Researcher: What is the target?

Modeller: It is P-Ser-HPr phosphatase from Lacticaseibacillus, or possibly one domain of it. The site combines helical surface with neighboring loops.

Researcher: The target sequence is: MATVIWDFDGTLYDTYPGMIRALVATLTAHNLPAEPHELLLATKYDSMKRVLDDAASQHHLDRQQLQSEYNAHELVLNQDPMPYPGALAALSTVHVEGATNLLWTHRDQKAWRLLRQHQMSGLFAGGTTIDMHFKRKPDPESINYLLTKFGAKPETTLVVGDRQLDVAAGKAAGCHTLYIDVDGLHDAAAEFTAPTLTAALPTIRQFVADQN

The starting design, a 94-residue minibinder, is: MSRREKLEEFLVQLVKAAIAALRNDDNEGDEDLADELEDALDDGEDRESIREFAEAIKELADEEGNEYLAEIHDIMVDILDELDEEEEEEEEES

Backbone model:
Amino acid sequence: MATVIWDFDGTLYDTYPGMIRALVATLTAHNLPAEPHELLLATKYDSMKRVLDDAASQHHLDRQQLQSEYNAHELVLNQDPMPYPGALAALSTVHVEGATNLLWTHRDQKAWRLLRQHQMSGLFAGGTTIDMHFKRKPDPESINYLLTKFGAKPETTLVVGDRQLDVAAGKAAGCHTLYIDVDGLHDAAAEFTAPTLTAALPTIRQFVADQN
Amino acid sequence: MSRREKLEEFLVQLVKAAIAALRNDDNEGDEDLADELEDALDDGEDRESIREFAEAIKELADEEGNEYLAEIHDIMVDILDELDEEEEEEEEES
Repeated sequence: MATVIWDFDGTLYDTYPGMIRALVATLTAHNLPAEPHELLLATKYDSMKRVLDDAASQHHLDRQQLQSEYNAHELVLNQDPMPYPGALAALSTVHVEGATNLLWTHRDQKAWRLLRQHQMSGLFAGGTTIDMHFKRKPDPESINYLLTKFGAKPETTLVVGDRQLDVAAGKAAGCHTLYIDVDGLHDAAAEFTAPTLTAALPTIRQFVADQN
Repeated sequence: MSRREKLEEFLVQLVKAAIAALRNDDNEGDEDLADELEDALDDGEDRESIREFAEAIKELADEEGNEYLAEIHDIMVDILDELDEEEEEEEEES
């Protein structure tokens, strides 16, 4: 029986535009350079944490204050992001075929709130959020937790994400990997790749079917 | 729970998702359709009625460029088609 482990930001939900706007607002308030595409690349290639760490270190800003300012902007600027096209279809296909969807996110409980708001939370058997304090991607700790808790085997599990770190974590756990490259970055070596969730539907459908 | 029961439960969840999406937009036409869908859930409407609602959802989705509503429509139709296929198979077996 198949299991599909889903990253949230940039994979299921179109949250990066709001996150980047929040980052721009934060850096601009300190008179720092804030080119949106460069920030998108830095955030996706590395992490939001690294972007904020570097800004604080290089410009002698209080790191905790910078985080709090970003969080306040993100709360307002990214209040109600929508799912990507194909998210509901992919989750539905897995669910209807008797396979398991699991959420795998560094976001807090807002991820579950958004999924409930769009009537998608019932398509999941469970998941992880940042408040569970697992090691950061690409460490596979959080994936291994999900595999154990839900009795899933790595060889019948597909990890879906939009960053190199997602793919690396999936591979480290011995899972199959699907890279959704919505921004055209072309920089992850996953077993499967697609430019959108909609384009990935045949791959997901076939993966689930093969494990029956 | 049987596959038919899973599909029927999921169809109900899709109608609820459509209602939530329609009410998220302060659009009068969207609110009217949301009210009709909610009444249909309360009344236990048959599959033919639900297909008509799916068509109405698609018309609004196309007019508004709402890809989420369009996706809900597409999945509703797939589920309804599958339910019809299962009903035909059960009738042939009996």

How do they meet?

Modeller: Binder helix 1 lies against target L88, S92, V96, E97, Q119 and L123, while helix 4 meets the target's stretch from M82 to A89, along with H118. All structures and binding effects here are computed, not measured.

Researcher: What does K6R do? Binder K6, in helix 1, only grazes target G98.

Modeller: Predicted affinity is higher, and this variant becomes the working design. R6 rests against G98 and hydrogen bonds to the target's V96 backbone, a bond that binder R3 gives up. Arginine's broad guanidinium group may be better placed to make both contacts.

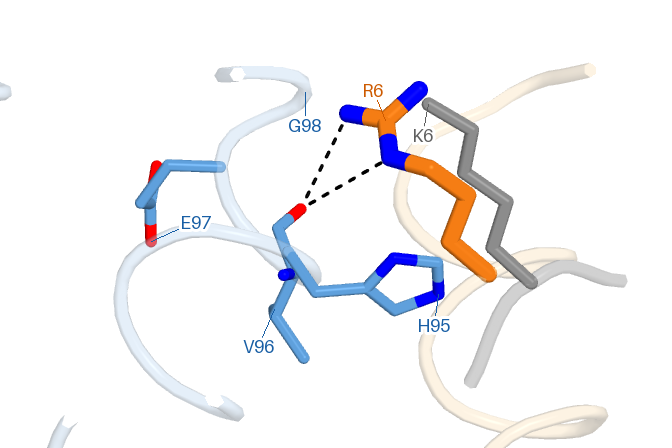
K6R beside target H95, V96, E97 and G98, with the old side chain gray, the new one orange and target residues blue. Here and below, any dashes link polar atoms that lie close in one sampled model; the description keeps to bonds found in a majority of the models.

Researcher: In helix 4, binder I72 lightly touches target L88. How does I72T fare?

Modeller: It ranks lower and is dropped. The complex has no reliable predicted arrangement, so new contacts cannot be read. A smaller, polar side chain may be a poor neighbor for leucine.

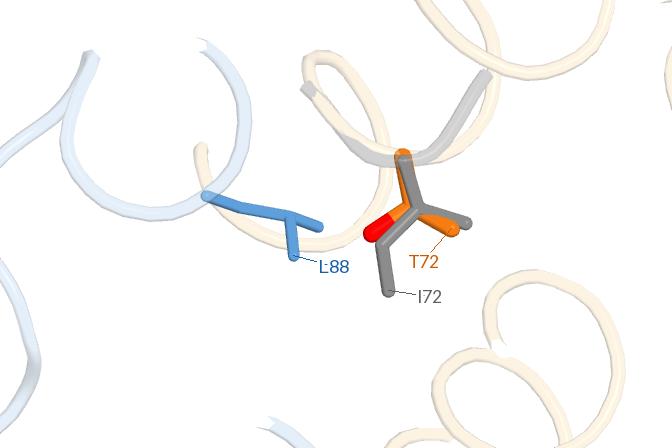
I72T next to target L88.

Researcher: Consider F10L/E71P. Binder F10 lies against target S92 and L123. E71, in helix 4, touches target G86 and hydrogen bonds to the backbone of G86, L88 and A89.

Modeller: The modelled interaction gets much weaker, so neither is kept. The binder's placement is uncertain. Proline cannot make glutamate's side-chain hydrogen bonds and tends to disrupt helices, but the pair does not reveal each replacement's share.

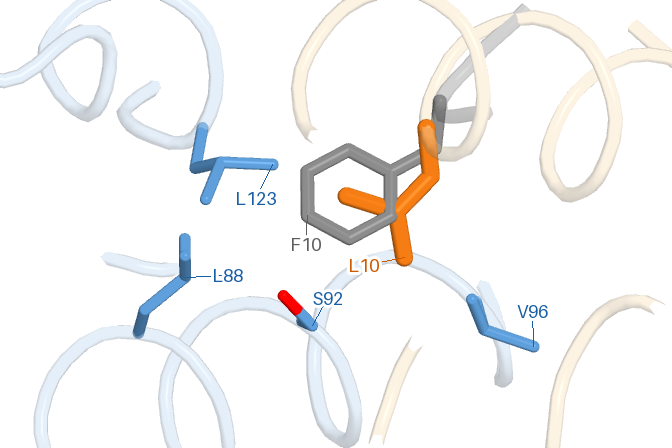
F10L among target L88, S92, V96 and L123.

Researcher: And R6H, at the arginine that bonds to the target's V96 backbone and covers G98?

Modeller: The calculation strongly disfavors it, and R6 stays. No dependable binding geometry emerges. Histidine is shorter and mostly uncharged, so it probably cannot reproduce arginine's reach to that backbone.

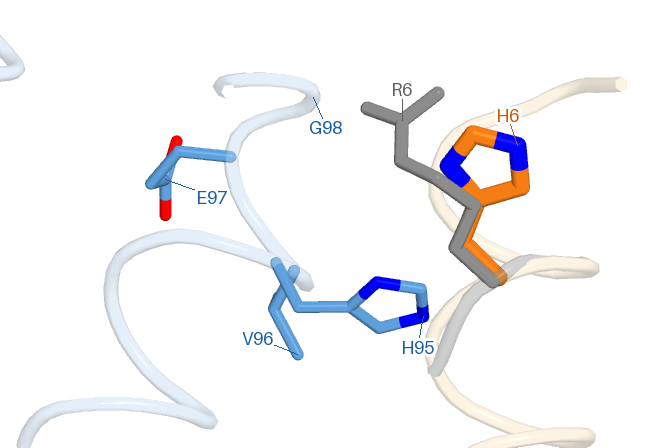
R6H laid onto the earlier design's pose, with target H95, V96, E97 and G98.

Researcher: Binder R3, near the start of helix 1, forms a salt bridge with target E97. What about R3Y?

Modeller: That is predicted to impair binding and is set aside. Where the tyrosine would sit is unclear, but it has no positive charge to pair with E97, which is a plausible cost.

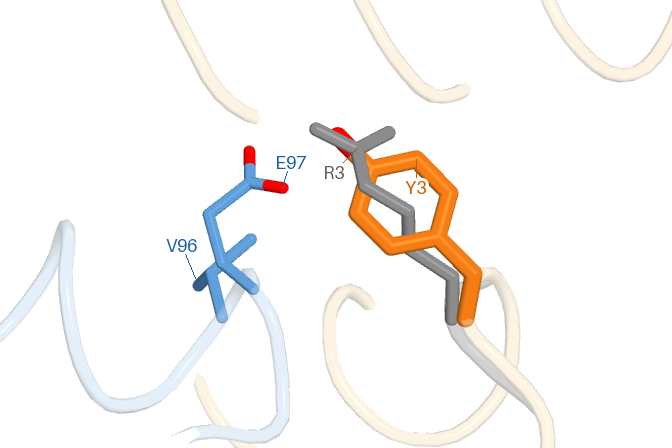
R3Y near target V96 and E97.

Researcher: R3L/K16L changes that same salt-bridging arginine, plus a helix 1 lysine that brushes target Q119. What happens?

Modeller: Predicted affinity is lower, and both original residues stay. The binder has no trustworthy position on the target. Losing the E97 pairing would fit both this result and R3Y, although K16L may also contribute.

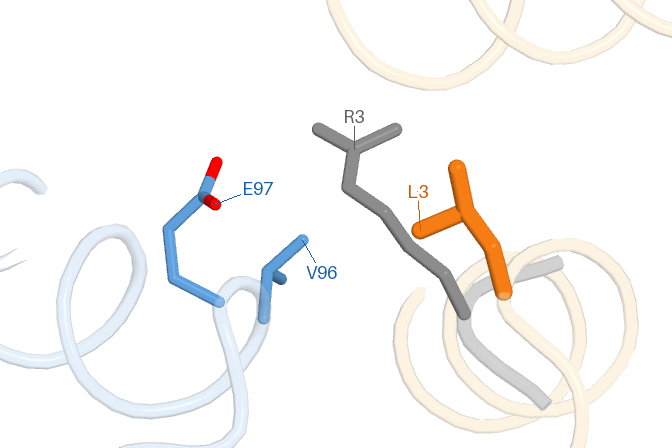
R3L near target V96 and E97.

Researcher: How about K16R/E71M? Binder K16 has that faint Q119 contact, and E71 bonds to the backbone of target G86, L88 and A89.

Modeller: This variant ranks far lower and is not carried forward. Its docking is unresolved. Arginine preserves lysine's charge, whereas methionine removes the carboxylate that accepts backbone hydrogen bonds. That makes E71M the likelier cause, though it is not isolated.

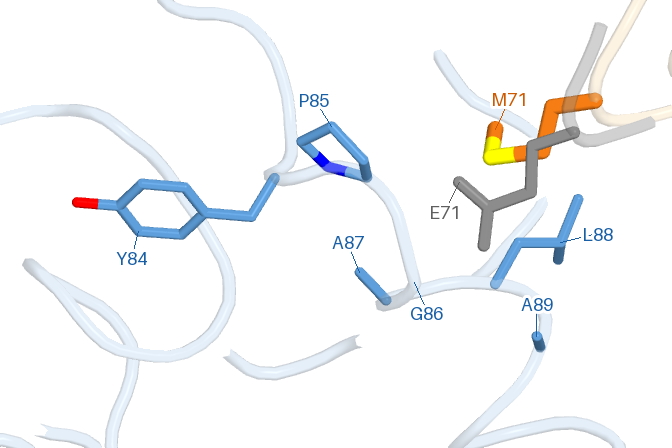
E71M beside target Y84, P85, G86, A87, L88 and A89.

Researcher: Further along helix 1, binder N24 has no steady contact with the target. What comes of N24R?

Modeller: The modelled interaction gets stronger, and R24 joins the working design. It makes light contact with target D80, M82, Q117 and H118, while binder Y68 stops packing against H118. The longer side chain probably helps by bringing positive charge within reach of acidic D80.

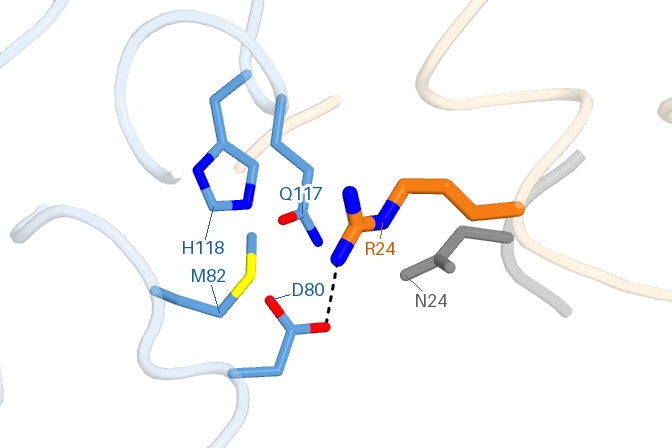
N24R with target D80, M82, Q117 and H118.

Researcher: Binder Q13, in the middle of helix 1, also lacks a steady partner. What is the result of Q13I?

Modeller: It ranks about the same, so Q13 remains. The isoleucine skims target Q119 and L123, and binder E71 loses its packing against G86. Such marginal new contacts may offer too little to matter.

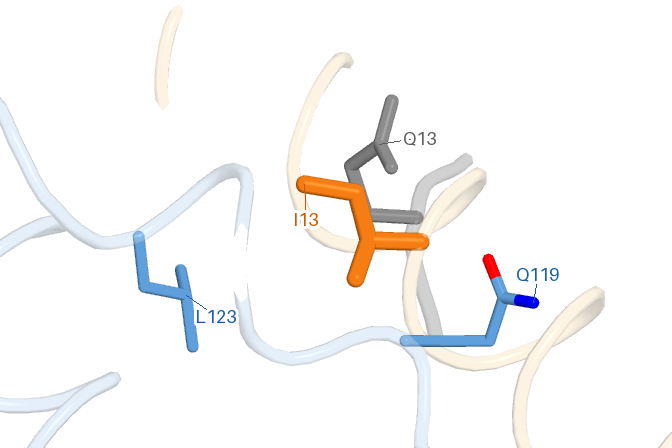
Q13I near target Q119 and L123.

Researcher: One helical turn on, binder A17 sits against target Q119. What does A17V do?

Modeller: Predicted affinity is much higher, and the working design takes V17. Valine still meets Q119, presumably filling the space more fully. Binder Q13 gains a hydrogen bond to the Q119 backbone, and R24 settles against target M82. Binder Y68 loses its bond to the H118 backbone, and E71 its G86 packing, so the benefit may involve a wider adjustment of the interface.

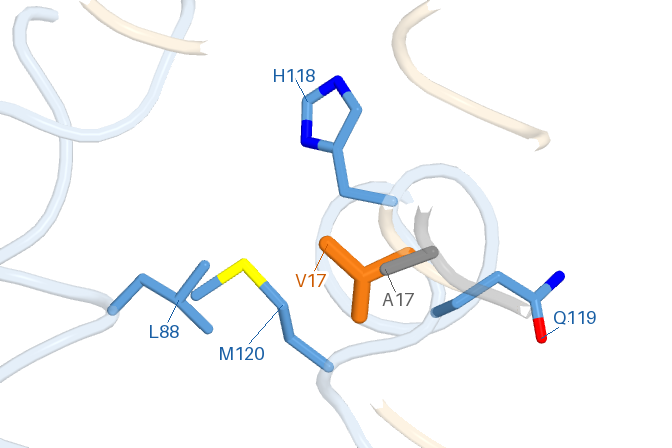
A17V among target L88, H118, Q119 and M120.

Researcher: Binder R24 now lies against target M82 and makes a salt bridge and a backbone hydrogen bond with D80. How does R24Y compare?

Modeller: It is disfavored by the calculation, and arginine is retained. Tyrosine only grazes target D80, M82 and Q117. The salt bridge and hydrogen bond are gone, which likely explains the decline.

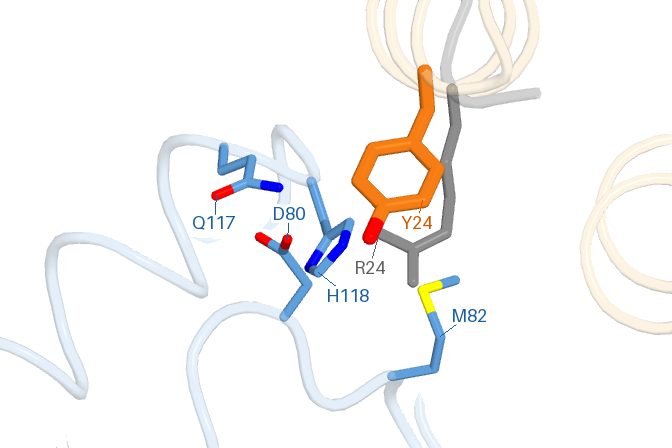
R24Y with target D80, M82, Q117 and H118.

Researcher: And R24F, replacing the same partner of D80 and M82?

Modeller: It is predicted to impair binding severely, so R24 stays again. Phenylalanine does press against D80 and M82, and binder Y68 gains contact with target L88. Yet a nonpolar ring offers the aspartate neither charge nor a hydrogen bond. Both aromatic variants suggest that packing here cannot replace the polar pairing.

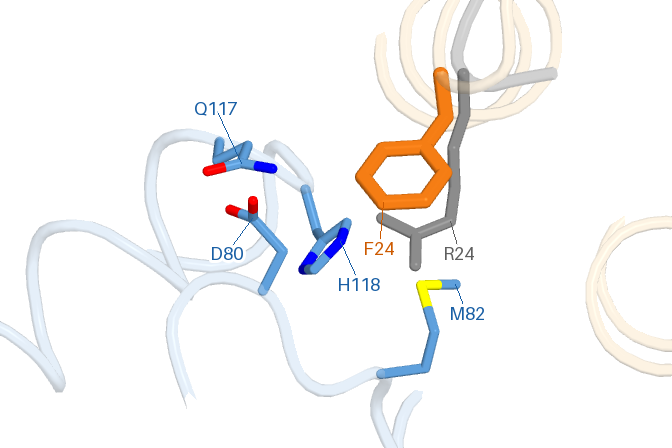
R24F with target D80, M82, Q117 and H118.

Researcher: In helix 4, E71 currently bonds to the backbone of target G86 and A89, and I75 lies against L88 and A89. What about E71F/I75L?

Modeller: The modelled interaction becomes far weaker, and both replacements are discarded. There is no credible placement to inspect. Phenylalanine cannot supply those hydrogen bonds, and leucine changes the neighboring shape, so either could contribute.

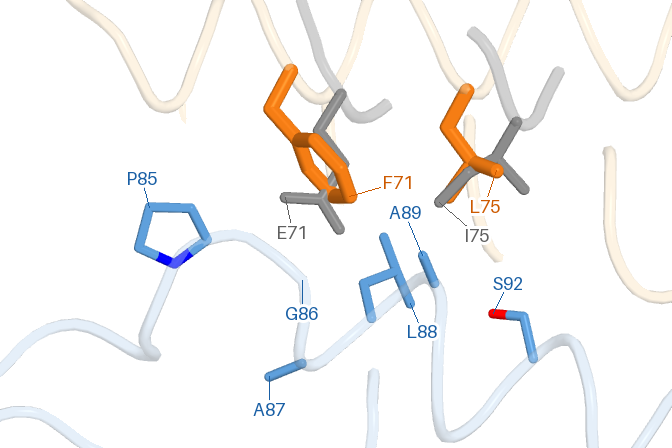
E71F/I75L with target P85, G86, A87, L88, A89 and S92.

Researcher: Take Q13I/I75V. Binder Q13 now bonds to the target's Q119 backbone, and I75 contacts L88 and A89.

Modeller: The calculation favors the pair, and both enter the working design. I13 trades the hydrogen bond for nonpolar contact with target L123, while V75 keeps L88 and A89. Binder L14 now packs against L88, and E71 against G86. The smaller valine may let the helices settle better. Q13I alone was neutral, but that was before A17V, so neither replacement can take sole credit.

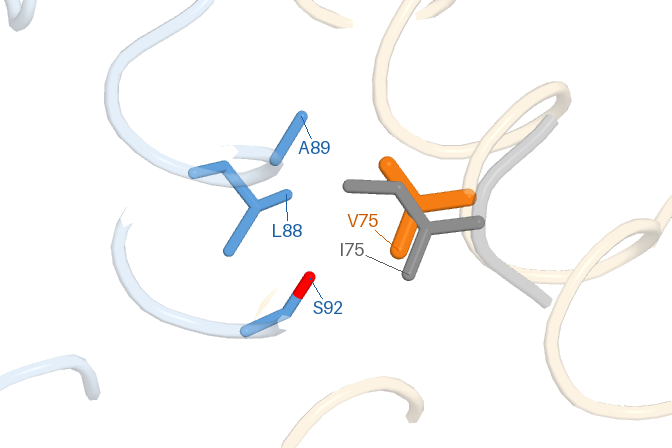
I75V beside target L88, A89 and S92.

Researcher: What does E71F do by itself? The glutamate touches target G86 and bonds to the backbone of G86 and A89.

Modeller: Predicted affinity is far lower, and E71 is kept. The binder again lacks a well-defined position. This time the replacement is isolated, supporting the inference that the backbone at the start of this target helix needs a hydrogen-bond acceptor. The proline and methionine variants fit that reading too.

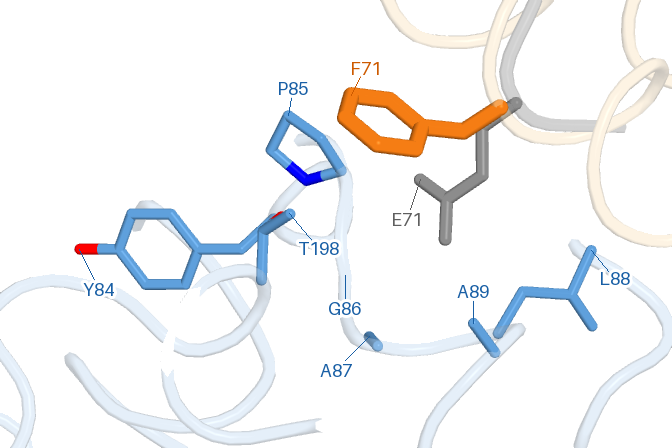
E71F with target Y84, P85, G86, A87, L88, A89 and T198.

Researcher: In helix 1, F10 now contacts target S92, H95, V96 and L123, and L14 contacts L88. How does F10T/L14V turn out?

Modeller: It ranks higher and becomes the working design. T10 retains S92 and V96, and V14 retains L88. Binder E9 gains a hydrogen bond to target H95, I13 reaches G122, and V17 reaches L88. Smaller side chains may let helix 1 lie closer, though their separate effects are unknown.

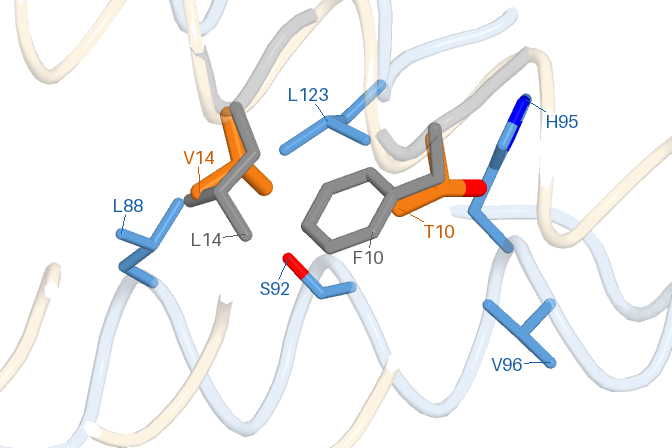
F10T/L14V among target L88, S92, H95, V96 and L123.

Researcher: Which design is best overall?

Modeller: The one carrying K6R/F10T/Q13I/L14V/A17V/N24R/I75V. It ranks far above the start, and its interface is predicted with confidence.

Its sequence is: MSRRERLEETLVIVVKVAIAALRRDDNEGDEDLADELEDALDDGEDRESIREFAEAIKELADEEGNEYLAEIHDVMVDILDELDEEEEEEEEES

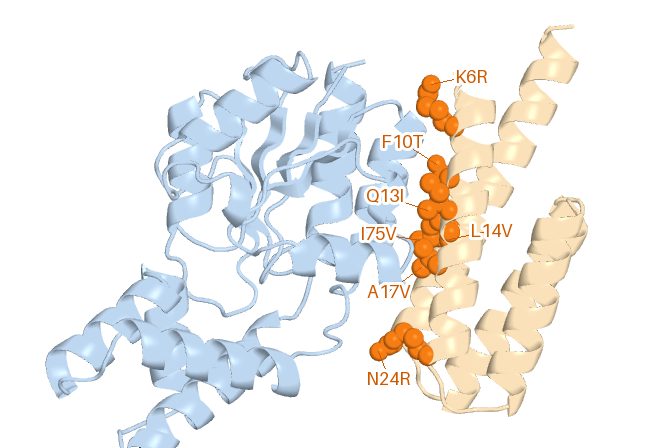
The whole final complex, with the target pale blue, the binder pale orange and side chains that differ from the start as orange spheres.

Researcher: What does this target want from a binder?

Modeller: The predictions favor a compact, mostly nonpolar center with charged anchors around it. Binder V14, V17, I72 and V75 gather around target L88, with V17 also meeting Q119 and M120. T10 lies against S92 and V96, I13 against G122 and L123, and Y68 against M82, P83 and M120. Valine over alanine at binder position 17 is the clearest single gain, while the choices at 10, 13, 14 and 75 are supported only as pairs.

For anchors, the predictions favor glutamate at binder position 71 for the target backbone from G86 to A89, and arginines at 3 for E97, at 6 for the V96 backbone and at 24 for D80. Binder E82 sits near the like-charged target E97, a possible liability that remains untested. The calculation argues against threonine at 72, histidine at 6, and trading the charged side chains at 3, 24 or 71 for aromatic or nonpolar ones.